Designing a minibinder against a glycerol-3-phosphate responsive antiterminator

The binder covers a surface of strands, loops and flanking helices on the glycerol-3-phosphate responsive antiterminator from Bacillaceae, where nonpolar side chains lie among charged ones. All structures and binding outcomes here are computational estimates, and none has been measured.

Target sequence: MSEKKKQSFTDMMKSPIIAAISSPKKLDEAMDSKCSIAFLMMGDVMSLPNYVKALQQAGMKVFVHLDFVEGVANDRSGVRYVARQAKPEGIISTKNQVIRYGKEEGMLTIQRFFLIDKSAIDKGIQMVESSRPDAVEILPGVIPKVINRLSEQTSLPLIAGGLIETLDEIQEALDAGAVAASCGSKKLWNSKV

Starting binder, 63 residues: MSKEEKIIEILEKLAENIERAYEEYLNDGSYSDDPEEGYSLFVNQAMNLVFHAIEQIRDELED

In silico complex, binder last:
Amino acid sequence: MSEKKKQSFTDMMKSPIIAAISSPKKLDEAMDSKCSIAFLMMGDVMSLPNYVKALQQAGMKVFVHLDFVEGVANDRSGVRYVARQAKPEGIISTKNQVIRYGKEEGMLTIQRFFLIDKSAIDKGIQMVESSRPDAVEILPGVIPKVINRLSEQTSLPLIAGGLIETLDEIQEALDAGAVAASCGSKKLWNSKV
Amino acid sequence: MSKEEKIIEILEKLAENIERAYEEYLNDGSYSDDPEEGYSLFVNQAMNLVFHAIEQIRDELED
């Protein structure tokens, strides 16, 4: 019996550029952009449901980065709050446990980790195999050689994130094996790749 | 609030968040029983916070 739901993250993308939103002042521009996916990287317990709703009403799929939502704990109850009150398509976290809680709530999950040394790479892969996220976000996103090495080690969709400032950097990440690039630079959100 | 004051506030919040992450690392056994793995996880969390602050500052400088 095949698992047909495992392709829903990559099926969401109309553009390989993901709008990473770190400030409320950029919400309108993200909603007007060609990006189909938003990474919501700010907000608090009071504002989060409204931000998610606004982005969804503009036609975007929303992933909430729980690590940056003020007033919501990174525990089972906090994840349940996000899933049931804000109702995003998914969540992003660096914490293996939060990924597991997100899966329990039926959300899509993106595991984020930094490739700061060889030890972090090996342990990050083990954590990903244990938590089984729907995709992995790799930081920094501007080192194509590292992206390519990871694309050879996992079949999960790879998202290049962090420090991306140019279209060339996005293209290099995609050429190296990433399926998407997340960037906070609004000037890139309407770019064609 | 001026852009300079907003940037200082972002950096003050970053320092507070790193301090909190460090306290969790010292006091929360969920990080790891292996000291080397626990320290690596704290460093990863701190880098997560630093990258986020960089994006916030870039947003304040972008017009």

Each round makes substitutions in the reference, the best binder so far. At first, the binder's second helix supplies nearly all the contacts.

1. What does N48S/H52N do in the second helix? Result: It is predicted to be neutral. Binder Ser48 keeps a hydrogen bond to target Arg112 but gives up one to Asp67, along with its packing. Binder Asn52 still bonds to the backbone of target Met41. The retained bonds may suffice, and the reference stands.

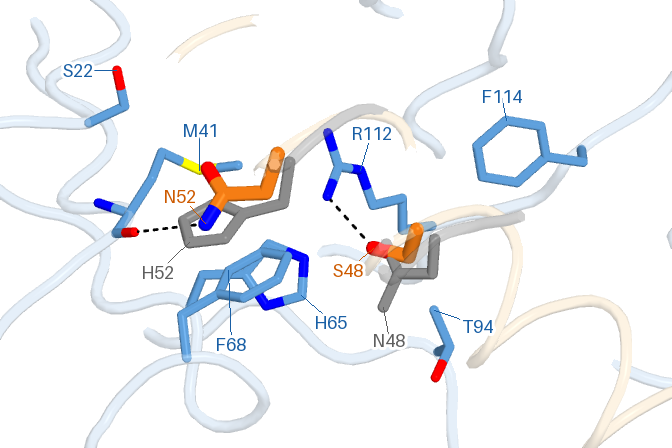
N48S/H52N near target Met41, Phe68 and Arg112, with old side chains gray, new ones orange and target residues blue. Dashes in these pictures mark polar contacts in a single prediction; only those that persist from model to model count as bonds in the text.

2. How does L41F/E55H compare? Result: No clear change in affinity is expected. Both binder positions previously just grazed the target. Phe41 now rests against target Lys95 and His55 against target Gly184, but this added packing brings no evident gain, and neither is kept.

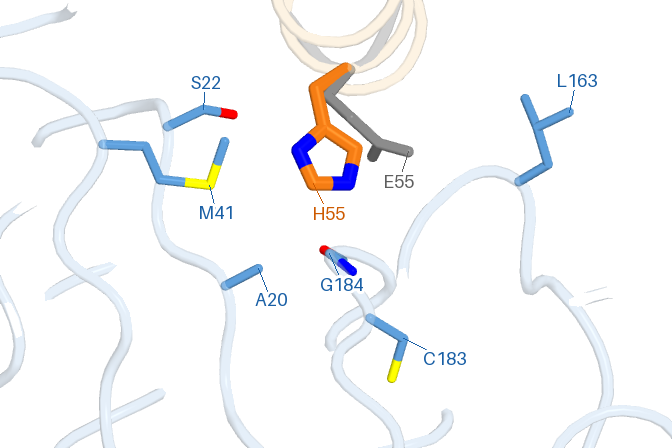
E55H beside target Ser22, Leu163 and Gly184.

3. What follows from E36L/E37R/N48T? Result: Binding is predicted to be impaired, and the binder cannot be placed reliably. It loses two acidic residues near target Lys123, plus the asparagine that bonded to target Asp67 and Arg112. Since serine is tolerated at 48, the charge change or threonine's branching may be responsible.

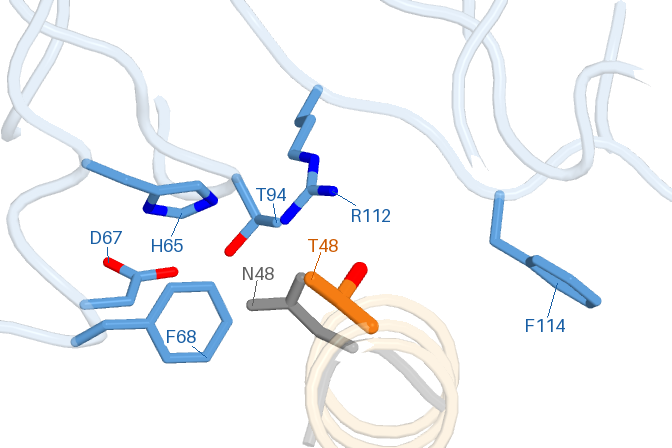
N48T among target Asp67, Phe68 and Arg112.

4. Does N44W/E55N change the outlook? Result: The pair scores about level with the reference and is set aside. Binder Trp44 extends its packing from target Phe114 to Phe113, Ile116 and Met127, while position 55 remains marginal. The contacts do not explain why the larger footprint earns nothing.

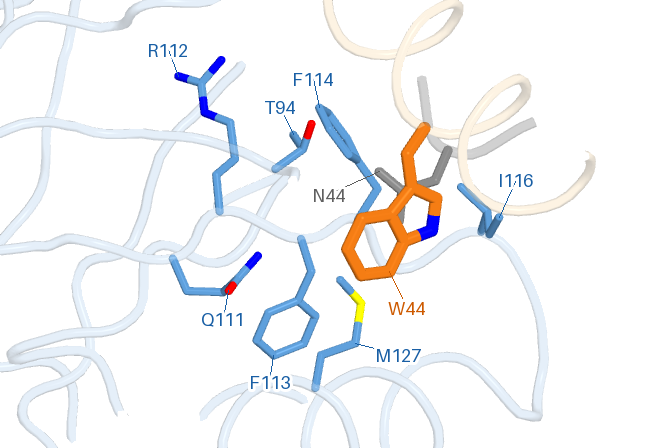
N44W with target Phe113, Phe114, Ile116 and Met127.

5. What is the effect of E36Y/L41T/R58K? Result: The set is predicted to be neutral and is not kept. Binder Lys58 preserves arginine's salt bridge to target Glu165, as its positive charge allows. Tyr36 gains packing against target Lys123, and Thr41 gives up only a glancing contact.

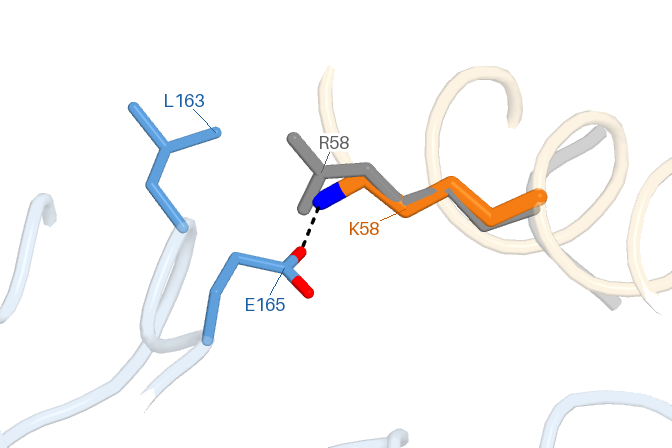
R58K beside target Leu163 and Glu165.

6. How does F51E/E62Q fare? Result: It is expected to reduce affinity, with no trustworthy pose. Binder Phe51 lay against target Phe114, Leu139, Pro140, Gly162 and Leu163, a nonpolar patch where burying a charge is probably costly. The salt bridge from binder Glu62 to target Lys26 is also removed, so the cause is uncertain.

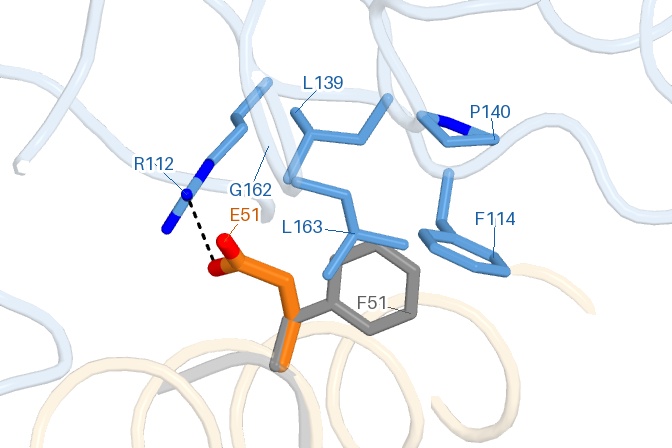
F51E with target Phe114, Leu139, Pro140 and Leu163.

7. What happens with L41E/F51I/Q56M? Result: Binding is predicted to improve, and this becomes the reference. Where leucine scarcely made contact, binder Glu41 packs against target Lys95 and Asn96 and hydrogen-bonds to the Asn96 backbone. Ile51 covers the same patch as phenylalanine, and Met56 stays peripheral. Glu41 plausibly contributes, though no substitution is tested alone.

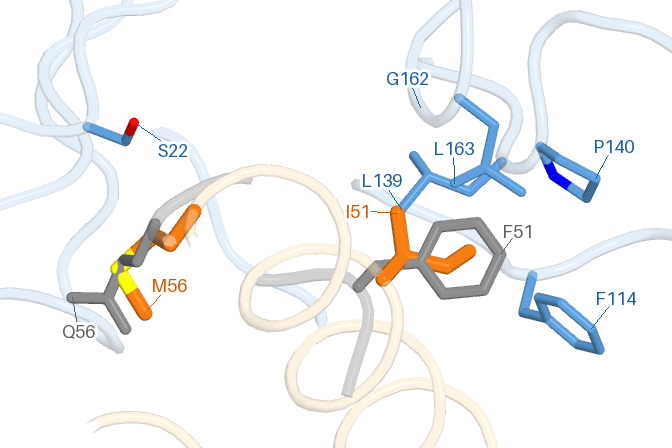
F51I/Q56M with target Ser22, Phe114, Leu139 and Leu163.

8. Where does S40L/N44S leave the design? Result: It is predicted to stabilize the complex, and both substitutions are carried forward. Binder Leu40 reaches target Phe113, Lys123 and Met127, a largely nonpolar surface that serine hardly reached. Ser44 retains the packing and the bond to the target Phe114 backbone that asparagine makes in the reference. Leucine's added burial is the likelier explanation.

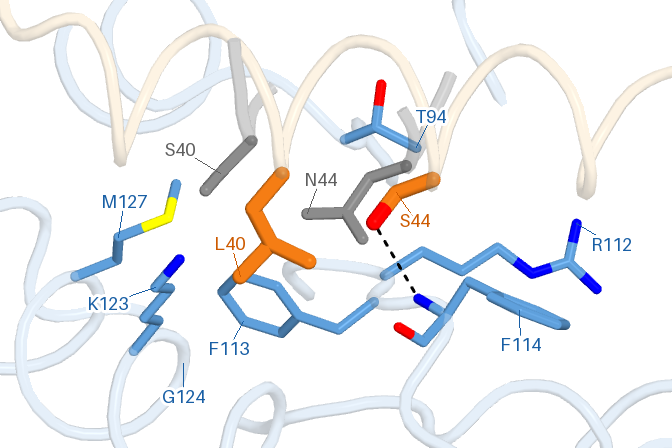
S40L/N44S with target Thr94, Phe113, Lys123 and Met127.

9. What does E41R/I51Y/R58Q bring? Result: It is predicted to be strongly deleterious, and the pose shifts. Binder Arg41 loses the bond to target Asn96 and puts positive charge near Lys95, probably causing repulsion. Gln58 trades the salt bridge to target Glu165 for a hydrogen bond. Tyr51 contacts the same patch as the original phenylalanine, though its hydroxyl may fit poorly.

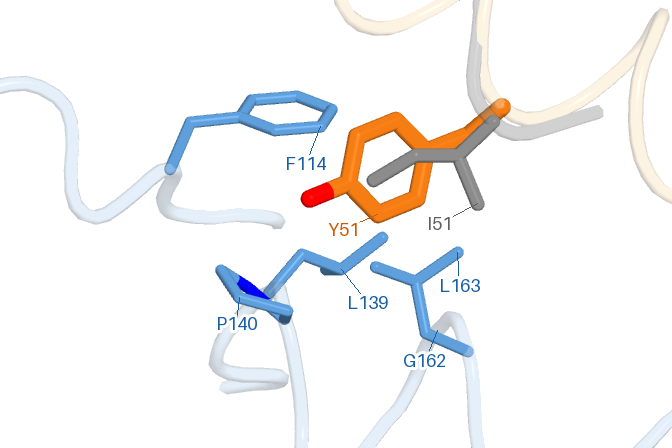
I51Y against target Phe114, Leu139, Pro140 and Leu163.

10. How does N48L/E55L/R58S rank? Result: Predicted affinity is essentially unchanged, so the reference stays. Binder Leu48 packs against target His65, Phe68 and Arg112 without asparagine's hydrogen bonds. Leu55 swaps a bond to the target Leu163 backbone for contact with Gly184, and Ser58 abandons target Glu165. These polar interactions seem dispensable, unless new packing offsets their loss.

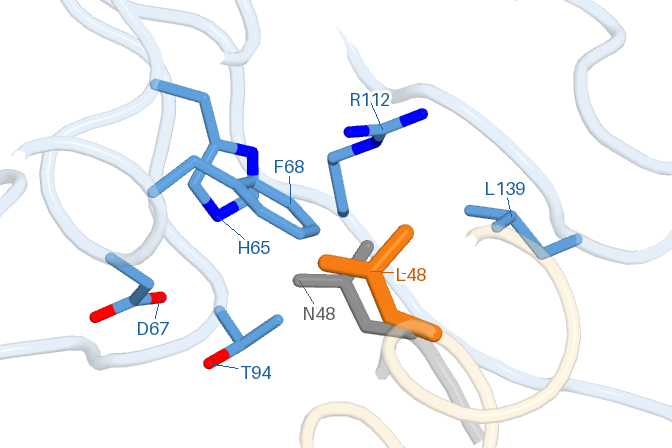
N48L near target His65, Phe68 and Arg112.

11. What comes of E41T/S44G? Result: A large drop in affinity is expected. Binder Thr41 still touches target Lys95 but loses Met127 and the Asn96 backbone bond. Gly44 loses the bond to the target Phe114 backbone and most of its packing. Two anchors thus go together, and glycine may also loosen the helix.

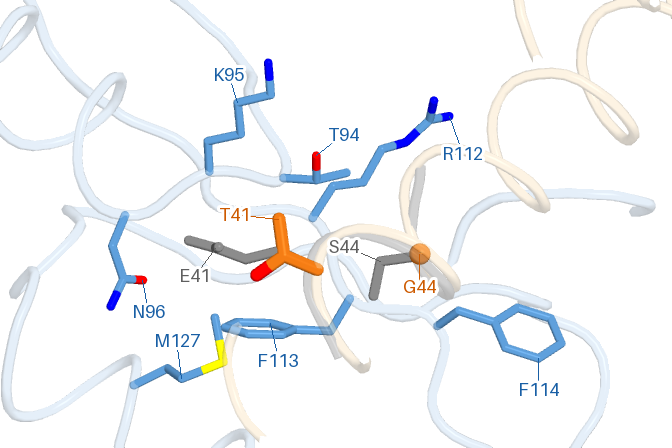
E41T/S44G with target Thr94, Lys95, Asn96 and Phe114.

12. How does the complex respond to E36K/L40A/E62L? Result: It is predicted to be destabilized. Binder Ala40 keeps only target Met127, apparently too short to reach Phe113 and Lys123. Lys36 loses glutamate's contact with target Lys123, whose charge it now shares. Position 62 has no stable contact either way.

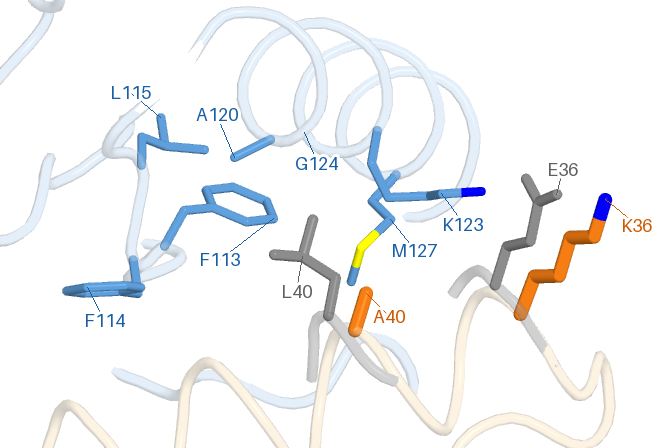
E36K/L40A near target Phe113, Lys123 and Met127.

13. What about K13L/Y31W/M56A? Result: The variant is inferior by the score. Binder Tyr31, in a loop, lay against target Lys95, and tryptophan does not hold that contact. Positions 13 and 56 lose only faint contacts with target Glu70 and Ser22. The loop change is a plausible but unisolated cause.

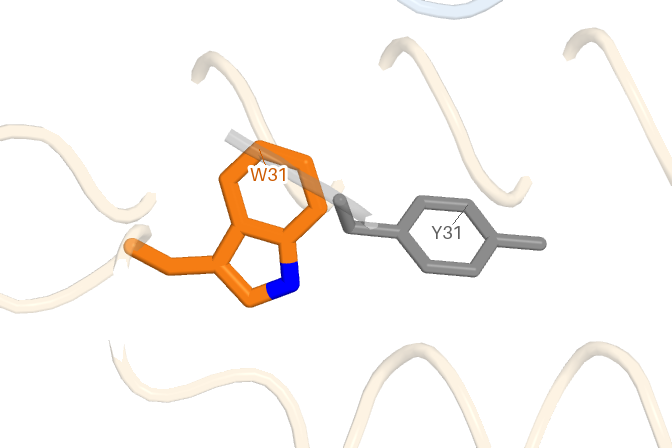
Y31W, with the old binder laid onto the new pose and no target residue close enough to draw.

14. What effect has Q45T/E55D? Result: It is expected to enhance affinity and becomes the reference. Binder Thr45 keeps the hydrogen bond to target Thr94 but stops packing against Asp67, while Asp55 loses the bond to the target Leu163 backbone. Binder Val43 gains contact with target Phe114, yet the contacts give no clear reason for the improvement.

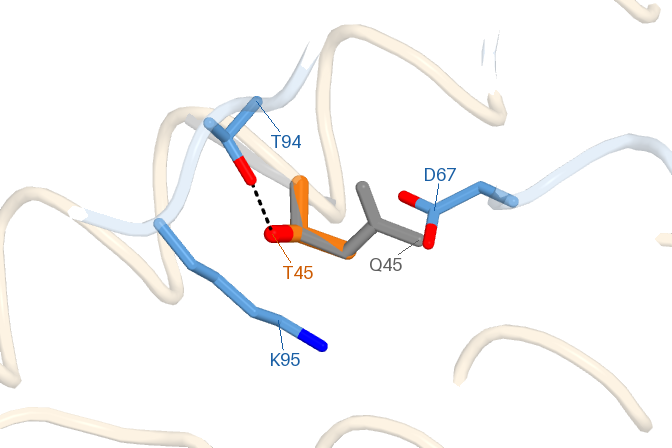
Q45T beside target Asp67, Thr94 and Lys95.

15. How does S30V/Y39A/L49F perform? Result: The set is predicted to be beneficial and is carried forward. In the binder's loop, Val30 replaces a hydrogen bond to target Lys95 with packing against Asn74 and Lys95. Phe49 spans target Asp67 and Phe68, where leucine met only Phe68, and position 39 stays out of contact. Broader packing may help, as may a new salt bridge from binder Lys13 to target Glu70.

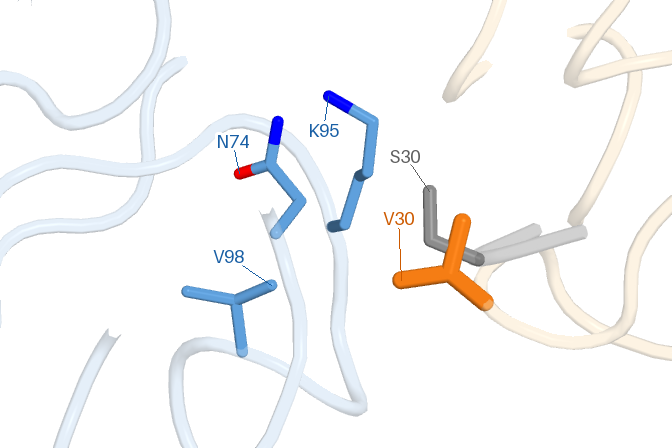
S30V near target Asn74, Lys95 and Val98.

16. What is the outcome of K6D/D34P/E41P? Result: Binding is predicted to be severely impaired. Binder Pro41 keeps target Met127 but loses Lys95 and the Asn96 bond, and proline probably distorts the helix. The contacts of binder Val30 and Lys13 vanish too. Asp6 removes a like-charge pairing with target Lys25 without rescuing the design, and position 34 loses only a marginal contact.

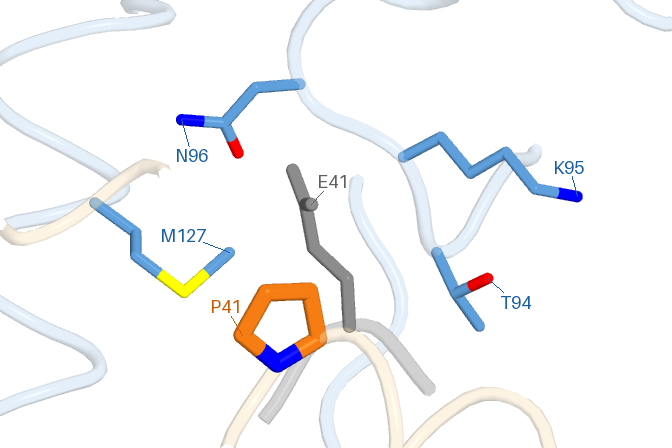
E41P with target Lys95, Asn96 and Met127.

17. What does L40F/S44L/F49V do? Result: It is far inferior by the score. Binder Phe40 loses target Phe113 and Leu115 while gaining Ala120. Leu44 packs more widely but forfeits the bond to the target Phe114 backbone, and Val49 only brushes target Phe68. Tryptophan is tolerated at 44 in round 4, so bulk there alone is an unlikely explanation, although two enlarged neighbors may crowd each other.

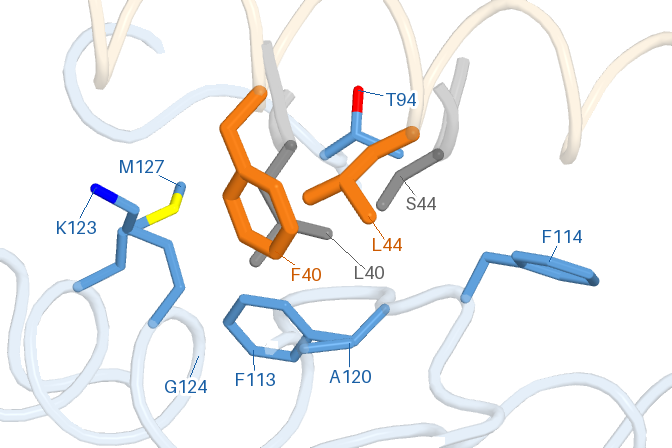
L40F/S44L with target Phe113, Phe114, Lys123 and Met127.

The best design comes from round 15 and also carries the substitutions of rounds 7, 8 and 14. It is predicted to bind far better than the starting binder, with a confidently modelled interface.

Final sequence: MSKEEKIIEILEKLAENIERAYEEYLNDGVYSDDPEEGALEFVSTAMNFVIHAIDMIRDELED

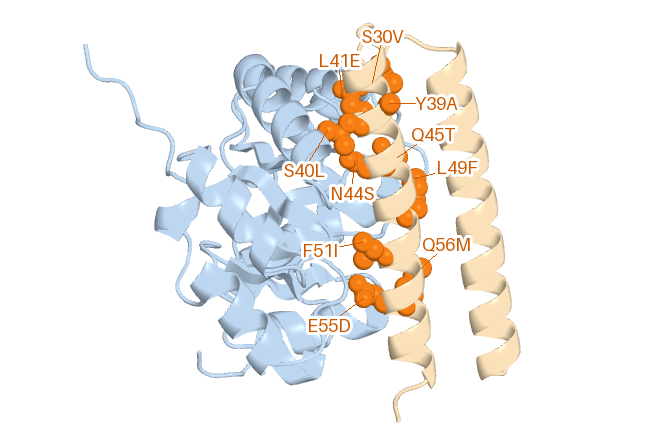
The final complex, with the target pale blue, the binder pale orange and side chains that differ from the start as orange spheres.

For this target, the predictions favor a helix that combines nonpolar packing with hydrogen bonds to the target's backbone. The favored packing residues are binder Leu40 against target Phe113 and Met127, Phe49 against target Phe68, and isoleucine or phenylalanine at 51 against target Leu139 and Leu163. Binder Glu41 and Ser44 supply the bonds to the backbone at target Asn96 and Phe114. Around target Lys95, the preferred binder residues are Val30, Tyr31 and Thr45. Binder positions 48, 55 and 58 appear more permissive.

The predictions argue against positive charge facing target Lys95 or Lys123, an acid at binder position 51, proline or glycine in this stretch of helix, and shrinking binder residues 40 or 49. Because every round changes several residues, these single-position preferences remain inferences.